Student: How does a binder grip a surface where greasy helical side chains lie among charged ones? Covering the first releases water favorably, but burying the second without partners is costly. My target is an HTH cro/C1-type domain-containing protein from Alphaproteobacteria.

Target sequence: MADLPDDWDDAPEFDATNSADPDAAGMLKVSRAVLGLTQQRLADLMDIPLATLRNWEQRRTVPDDAARTLITLLFRHPREVAAMLETDRAA

Starting nanobody: QVQLVETGGGLVQAGGSLRLSCAASGNIASDYSLGWYRQAPGKQRELVAAILPNGATVYADSVQGRFTISRDNAKNAVYLQMNSLTPEDTAVYFCNAFKLSGSPSAPGRFYWGQGTQVTVSS

Structure prediction before any mutation:
Amino acid sequence: MADLPDDWDDAPEFDATNSADPDAAGMLKVSRAVLGLTQQRLADLMDIPLATLRNWEQRRTVPDDAARTLITLLFRHPREVAAMLETDRAA
Amino acid sequence: QVQLVETGGGLVQAGGSLRLSCAASGNIASDYSLGWYRQAPGKQRELVAAILPNGATVYADSVQGRFTISRDNAKNAVYLQMNSLTPEDTAVYFCNAFKLSGSPSAPGRFYWGQGTQVTVSS
Repeated sequence: MADLPDDWDDAPEFDATNSADPDAAGMLKVSRAVLGLTQQRLADLMDIPLATLRNWEQRRTVPDDAARTLITLLFRHPREVAAMLETDRAA
Repeated sequence: QVQLVETGGGLVQAGGSLRLSCAASGNIASDYSLGWYRQAPGKQRELVAAILPNGATVYADSVQGRFTISRDNAKNAVYLQMNSLTPEDTAVYFCNAFKLSGSPSAPGRFYWGQGTQVTVSS
């Protein structure tokens, strides 16, 4: 809270008309590139089978709503979400 | 603050090529990612290509090898070369500038253009 900028909760940049999120495949590909991860490493971080991640990125299947929510968070905040996921795996 | 203007769309025969250009007005810091997205009627807006601040490129599988994204920071512009077009590439193409960090650093972290229509006829 004290470490968050004053405008952290101020999200005019992310309204539906101004910042439409891309499809899940696009979000995954960009997130992996930002984090410097292979598909295998991202699948491990997300605790999903590699085949599932590959199918999503190829648009062969569509993630369910819960998975899409996680993918969207990862896309918008890749380093922070990755760090939280690594911490949970260590617990 | 930042306006993105796409040019280069139009009607083209299958197998043909188009080059889309996007000029940004205003100051796009070199730490923004630039990208092209497309939306066909009744479909979700999908990533076509992105170029990250470090120069890494990302492509949708359906366009890999046919499309090339590039940026020119001196001209504040991003381009999409589209070759071997098929009717499935028909869509409105949107230019995008975005910053994906969890720390807000400037207003307008997501900017979209108004879109340019690309129509590929067989």

Tutor: The structures and binding effects we discuss all come from prediction, not laboratory measurement. Numbering runs sequentially along each chain, without an antibody scheme. Initially, the binder's framework meets the target around Pro22 and Asp23, CDR2 covers target Lys29, Ala33 and Val34, and CDR3 reaches target Phe75 and Pro78.

Student: What does A29F/P107E do to the binder?

Tutor: This candidate is predicted to bind better and becomes the current lead. Neither new residue, in CDR1 and CDR3 respectively, contacts the target steadily, so the cause is unclear. The pose shifts: binder Phe98 trades target Val30 for Arg76 and Pro78, and binder Arg109 gains a salt bridge to target Glu80.

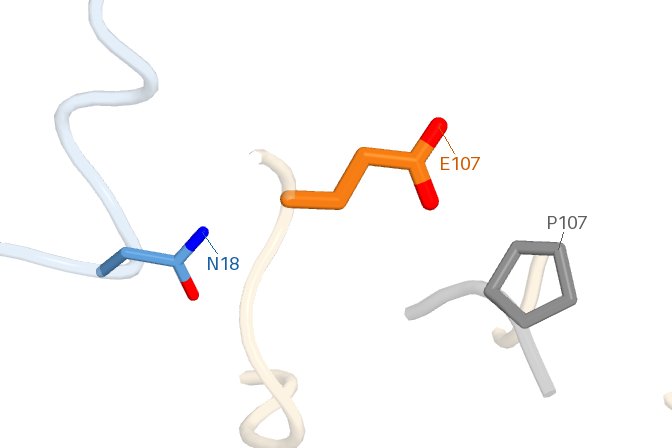
P107E near target Asn18, with the old side chain gray, the new one orange and the target blue. Each close-up shows one of several predicted models, with close polar atoms joined by dashes; only those that persist from model to model count as bonds in the text.

Student: And A50P, in CDR2?

Tutor: It is expected to reduce affinity sharply, and no reliable pose emerges. Binder Ala50 only grazes target Val30, so proline's rigid ring and missing amide hydrogen may instead disturb the nanobody's own backbone.

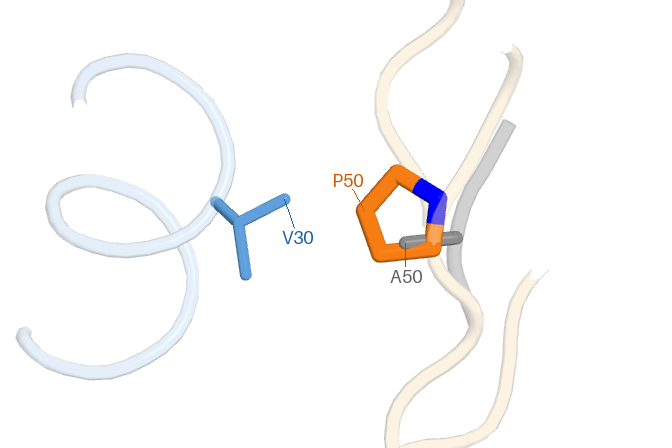
A50P overlaid on the lead's pose, beside target Val30.

Student: What about F98W, in CDR3?

Tutor: It underperforms in silico. Phenylalanine rests against target Arg76 and Pro78, whereas tryptophan meets Val30 and Phe75. The bulkier ring may push the loop out of place, since binder Arg109 loses its salt bridge and binder Phe110 leaves target Arg76.

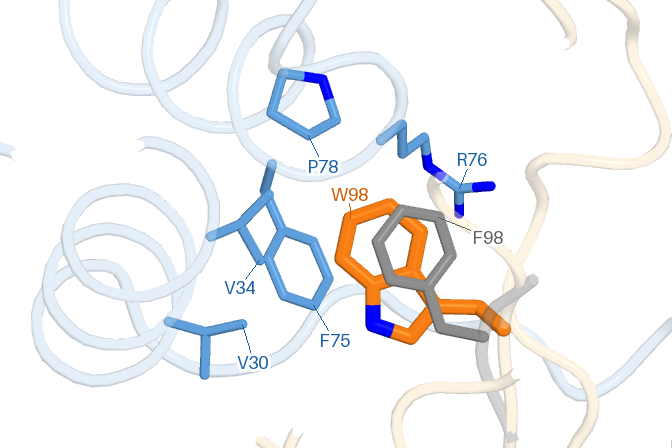
F98W among target Val30, Phe75, Arg76 and Pro78.

Student: How does R109L/F110N fare?

Tutor: It is predicted to bind far worse. These CDR3 neighbors give up the salt bridge to target Glu80 and the packing against target Phe75 and Arg76, and neither replacement finds a steady partner. Either loss could be responsible.

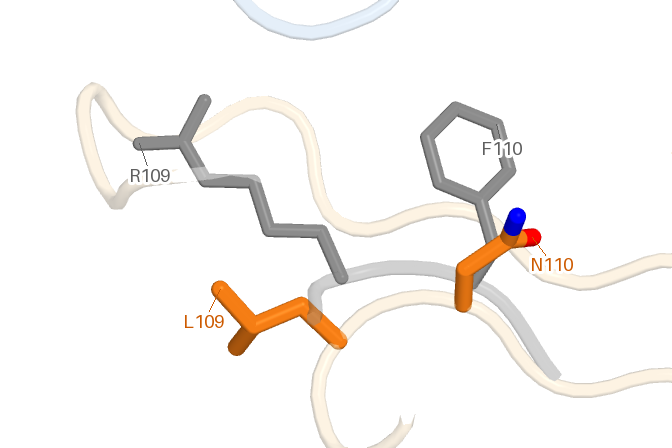
R109L/F110N, with no target residue near enough to draw.

Student: Suppose the candidate is E107S/F110D.

Tutor: That pair is predicted to be very harmful, leaving no dependable pose. Binder Glu107 has no steady contact to lose, which casts suspicion on the other mutation. Aspartate might seem to suit target Arg76, but it cannot replace a ring's hydrophobic contact with target Phe75.

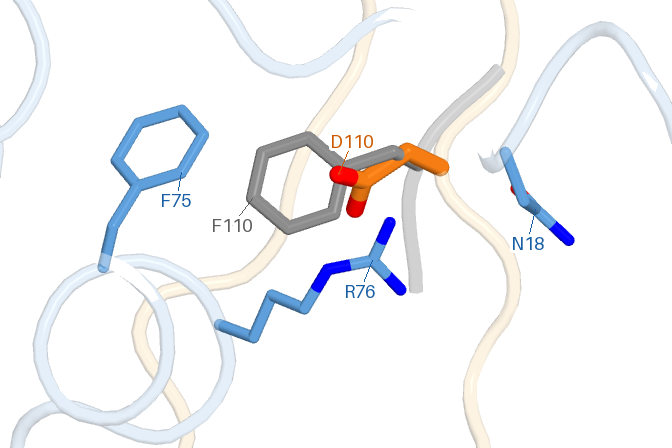
F110D overlaid on the lead's pose, near target Asn18, Phe75 and Arg76.

Student: What happens with V58T/Y59F in CDR2?

Tutor: Affinity is expected to fall steeply, and the placement becomes uncertain. In the lead, binder Val58 lies against target Lys29 while the backbone of binder Tyr59 hydrogen-bonds to it. Threonine may suit the lysine's hydrocarbon stem less well, but phenylalanine could keep a backbone bond, so the contacts hardly explain so large a drop.

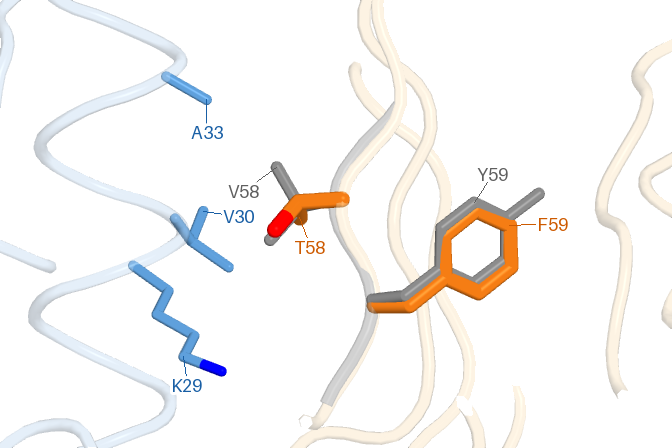
V58T/Y59F overlaid on the lead's pose, by target Lys29, Val30 and Ala33.

Student: And L100P/F110N?

Tutor: It underperforms badly in silico, with no trustworthy pose. In CDR3, Leu100 touches target Val34 and makes a backbone hydrogen bond to target Arg79. Proline could distort that stretch, while asparagine removes the ring against target Phe75 and Arg76. Their effects cannot be separated.

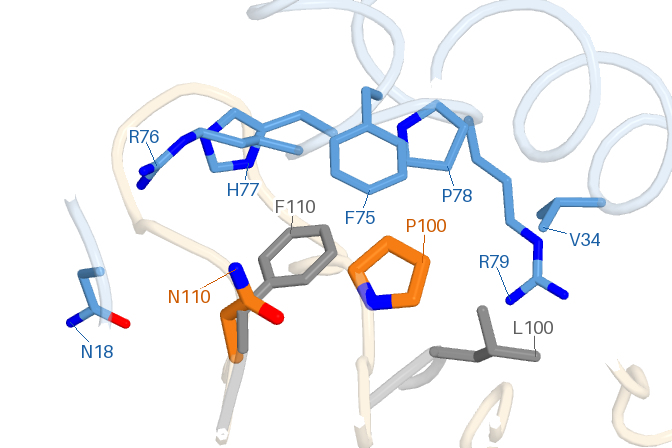
L100P/F110N overlaid on the lead's pose, near target Val34, Phe75, Arg76 and Arg79.

Student: What does F110T do by itself?

Tutor: It is predicted to bind worse. Threonine keeps no steady hold on target Phe75 or Arg76, the pose shifts, and binder Arg109 loses target Glu80. This single mutation suggests that a sizable hydrophobic side chain here also steadies the neighboring salt bridge.

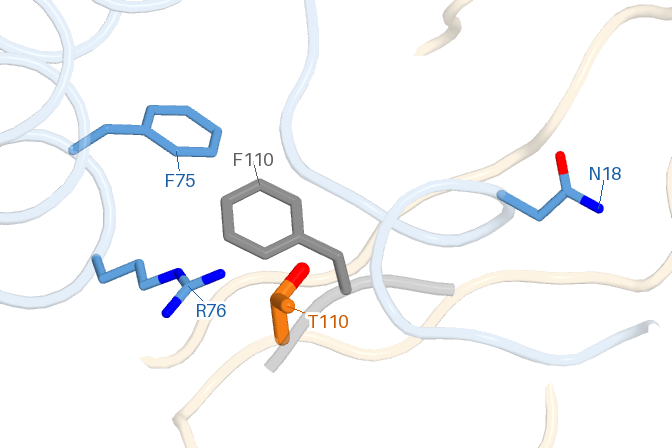
F110T near target Asn18, Phe75 and Arg76.

Student: How about K99S, also in CDR3?

Tutor: It is predicted to be harmless but no improvement, so the lead stays. Neither lysine nor serine engages the target steadily. Binder Phe98 slides from target Arg76 and Pro78 to Val30 at no apparent net cost.

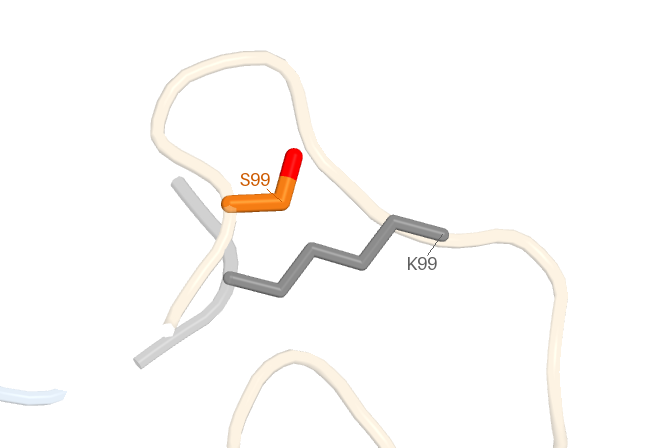
K99S, with no target residue within drawing range.

Student: What comes of Y59K/L100V?

Tutor: The pair is expected to reduce affinity. Binder Lys59 merely brushes target Lys29, without tyrosine's backbone bond, and their like charges may be unfavorable. The shorter Val100 keeps target Val34 but loses the backbone bond to Arg79. The salt bridge to target Glu80 also goes.

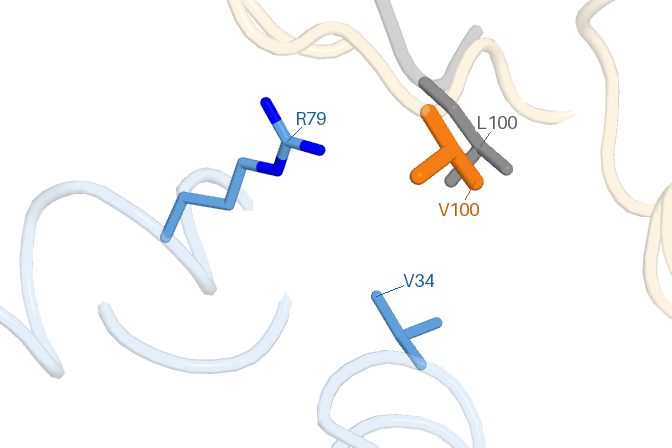
L100V beside target Val34 and Arg79.

Student: And V58E/F98Y?

Tutor: Predicted binding is much worse, with no convincing pose. Glutamate could in principle pair with target Lys29, but it sacrifices valine's nonpolar contact, and binder Asp61 already offers that lysine a charge in the starting design. Tyrosine adds a hydroxyl to the ring beside target Arg76 and Pro78. Either might fit poorly.

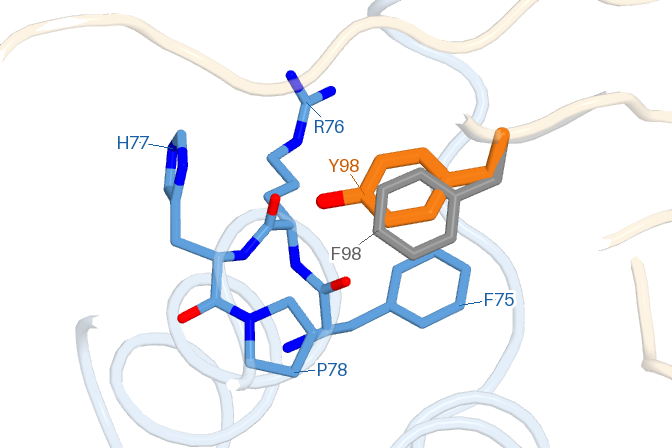
F98Y overlaid on the lead's pose, near target Phe75, Arg76, His77 and Pro78.

Student: What about F98L?

Tutor: It outperforms the current lead in silico and replaces it. Leucine keeps target Arg76 and exchanges Pro78 for Phe75. As the pose adjusts, binder Arg109 hydrogen-bonds to target His77, binder Arg45 bonds to the backbone of target Thr17, and binder Trp112 regains target Asn18. A smaller, flexible hydrophobe apparently lets the surfaces settle together.

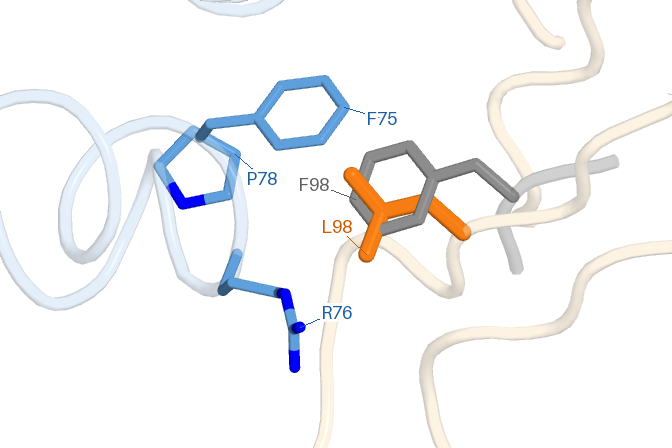
F98L beside target Phe75, Arg76 and Pro78.

Student: How does L52D/F110N compare?

Tutor: It is predicted to be severely harmful, and the pose is unreliable. Leu52, in CDR2, covers target Ala33 and Val34, which offer aspartate no charge partner. Asparagine again removes the ring from target Phe75 and Arg76. Both plausibly weaken hydrophobic packing.

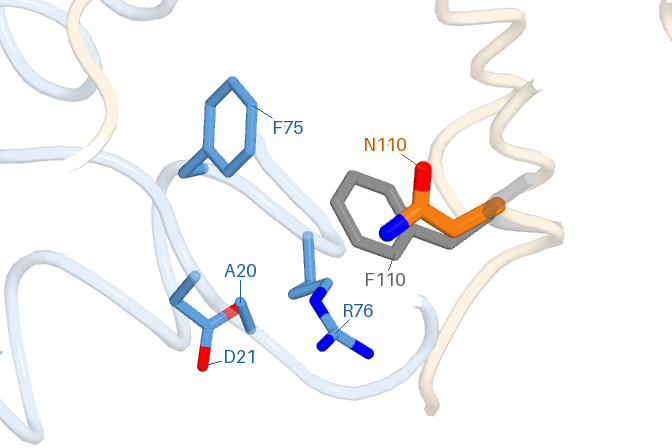
F110N overlaid on the lead's pose, near target Ala20, Asp21, Phe75 and Arg76.

Student: And A50I/L100S?

Tutor: A large reduction in affinity is expected, with no credible placement. Isoleucine may crowd the spot where alanine skims target Val30, while serine lacks leucine's nonpolar reach toward target Val34 and Arg79. Neither is tested alone.

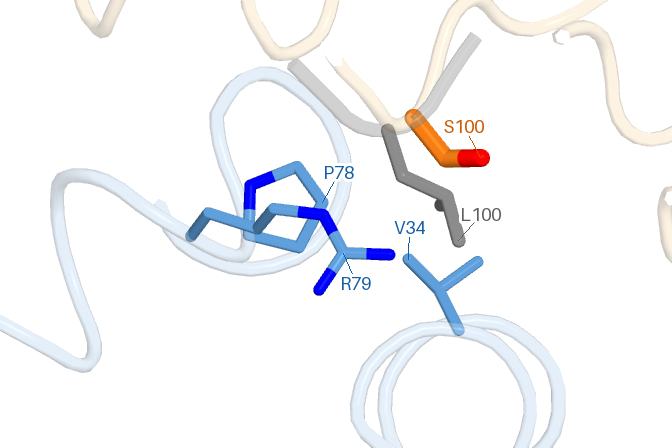
L100S near target Val34, Pro78 and Arg79.

Student: What does P104I/F110L do?

Tutor: It is expected to enhance affinity and becomes the current lead. In CDR3, Pro104 scarcely reaches target His77, whereas isoleucine lies against both His77 and Glu80. Leu110 keeps target Phe75 but releases Arg76. Binder Gly102 gains a backbone hydrogen bond to target Glu80, though the Thr17 and Asn18 contacts disappear. The added loop contacts may explain the gain, but the credit belongs to the pair.

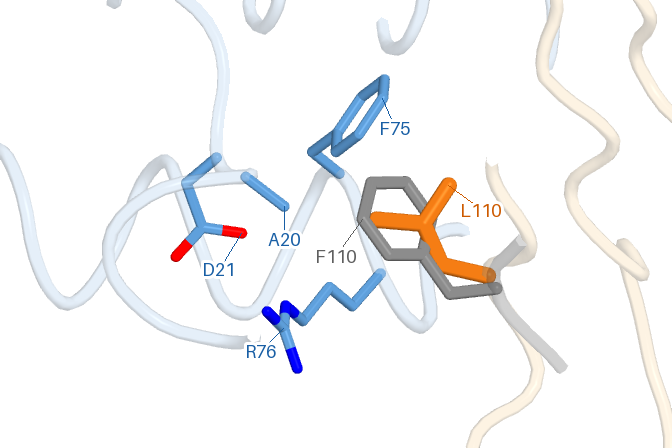
F110L near target Ala20, Asp21, Phe75 and Arg76.

Student: What about A50P/L110V?

Tutor: It underperforms heavily in silico, without a dependable pose. Valine may be too short to reach target Phe75 as leucine does. However, A50P, beside target Val30, is already predicted to be very harmful alone, so this says little about valine.

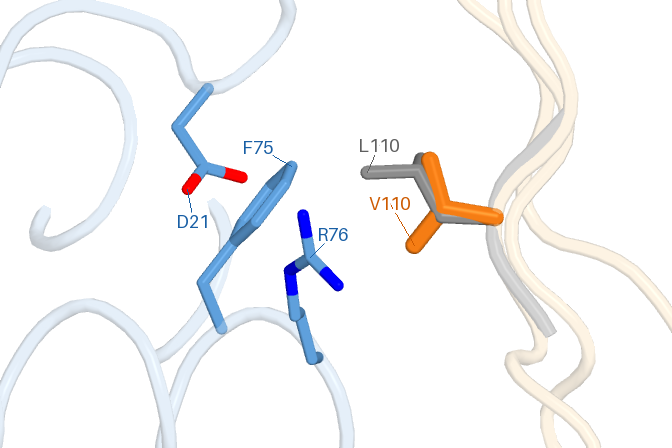
L110V overlaid on the lead's pose, near target Asp21, Phe75 and Arg76.

Student: And L100P/R109A?

Tutor: This candidate is predicted to bind far worse. Proline loses target Val34 and only skims Arg79 and Glu80. Alanine just grazes target Arg76, forfeiting arginine's hydrogen bond to His77 and salt bridge to Glu80. The damage seems to spread, as binder Asp31 loses its salt bridge to target Arg79 and binder Leu98 leaves target Arg76.

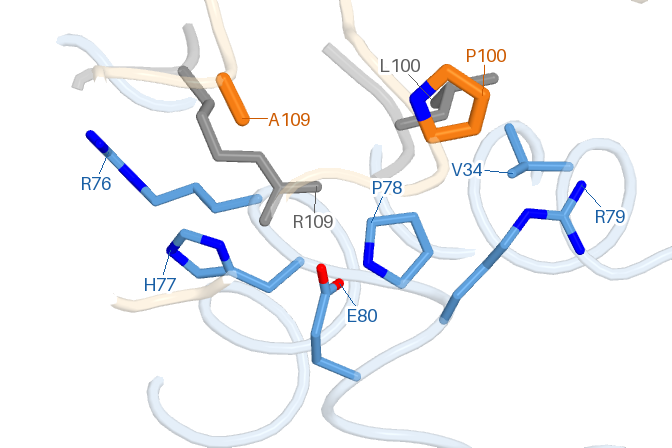
L100P/R109A among target Val34, Arg76, His77, Arg79 and Glu80.

Student: Which design comes out best overall?

Tutor: The one carrying A29F/F98L/P104I/P107E/F110L. It is predicted to bind far better than the start, and its modelled interface is confident.

Final nanobody: QVQLVETGGGLVQAGGSLRLSCAASGNIFSDYSLGWYRQAPGKQRELVAAILPNGATVYADSVQGRFTISRDNAKNAVYLQMNSLTPEDTAVYFCNALKLSGSISAEGRLYWGQGTQVTVSS

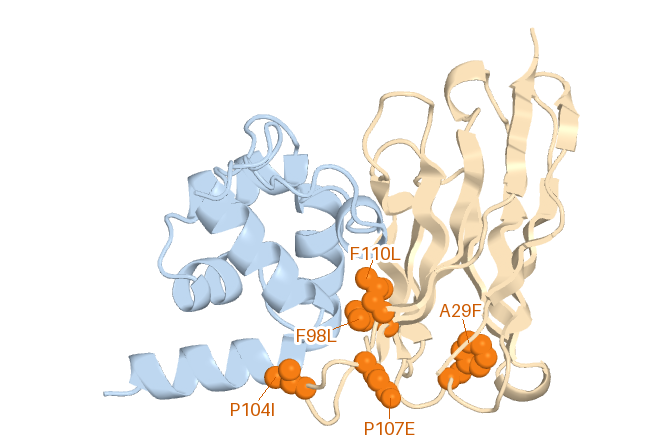
The final complex, with the target pale blue, the binder pale orange and the mutated side chains as orange spheres.

Student: So what does this target want from a binder?

Tutor: The predictions favor hydrophobic side chains of moderate size: binder Leu98 and Leu110 against target Phe75, Leu52 and Leu100 against target Val34, and Ile104 along target His77 and Glu80. Of these, only Leu98 shows a benefit in isolation.

Around them, the favored design pairs charges: binder Arg109 with target Glu80, Asp31 with target Arg79, Asp61 with target Lys29, and Glu46 with target Arg59. It also keeps binder Val58 on target Lys29 and the framework contacts, with Tyr37 and Trp112 on target Pro22, Arg45 bonded to target Asp23, and Leu47 over target Val30.

The predictions argue against proline at binder position 50, tryptophan at 98 and small polar residues at 110. On weaker evidence from paired mutations, they also discourage removing Arg109, shortening Leu100 or making it proline, and placing polar groups at 52 or 58.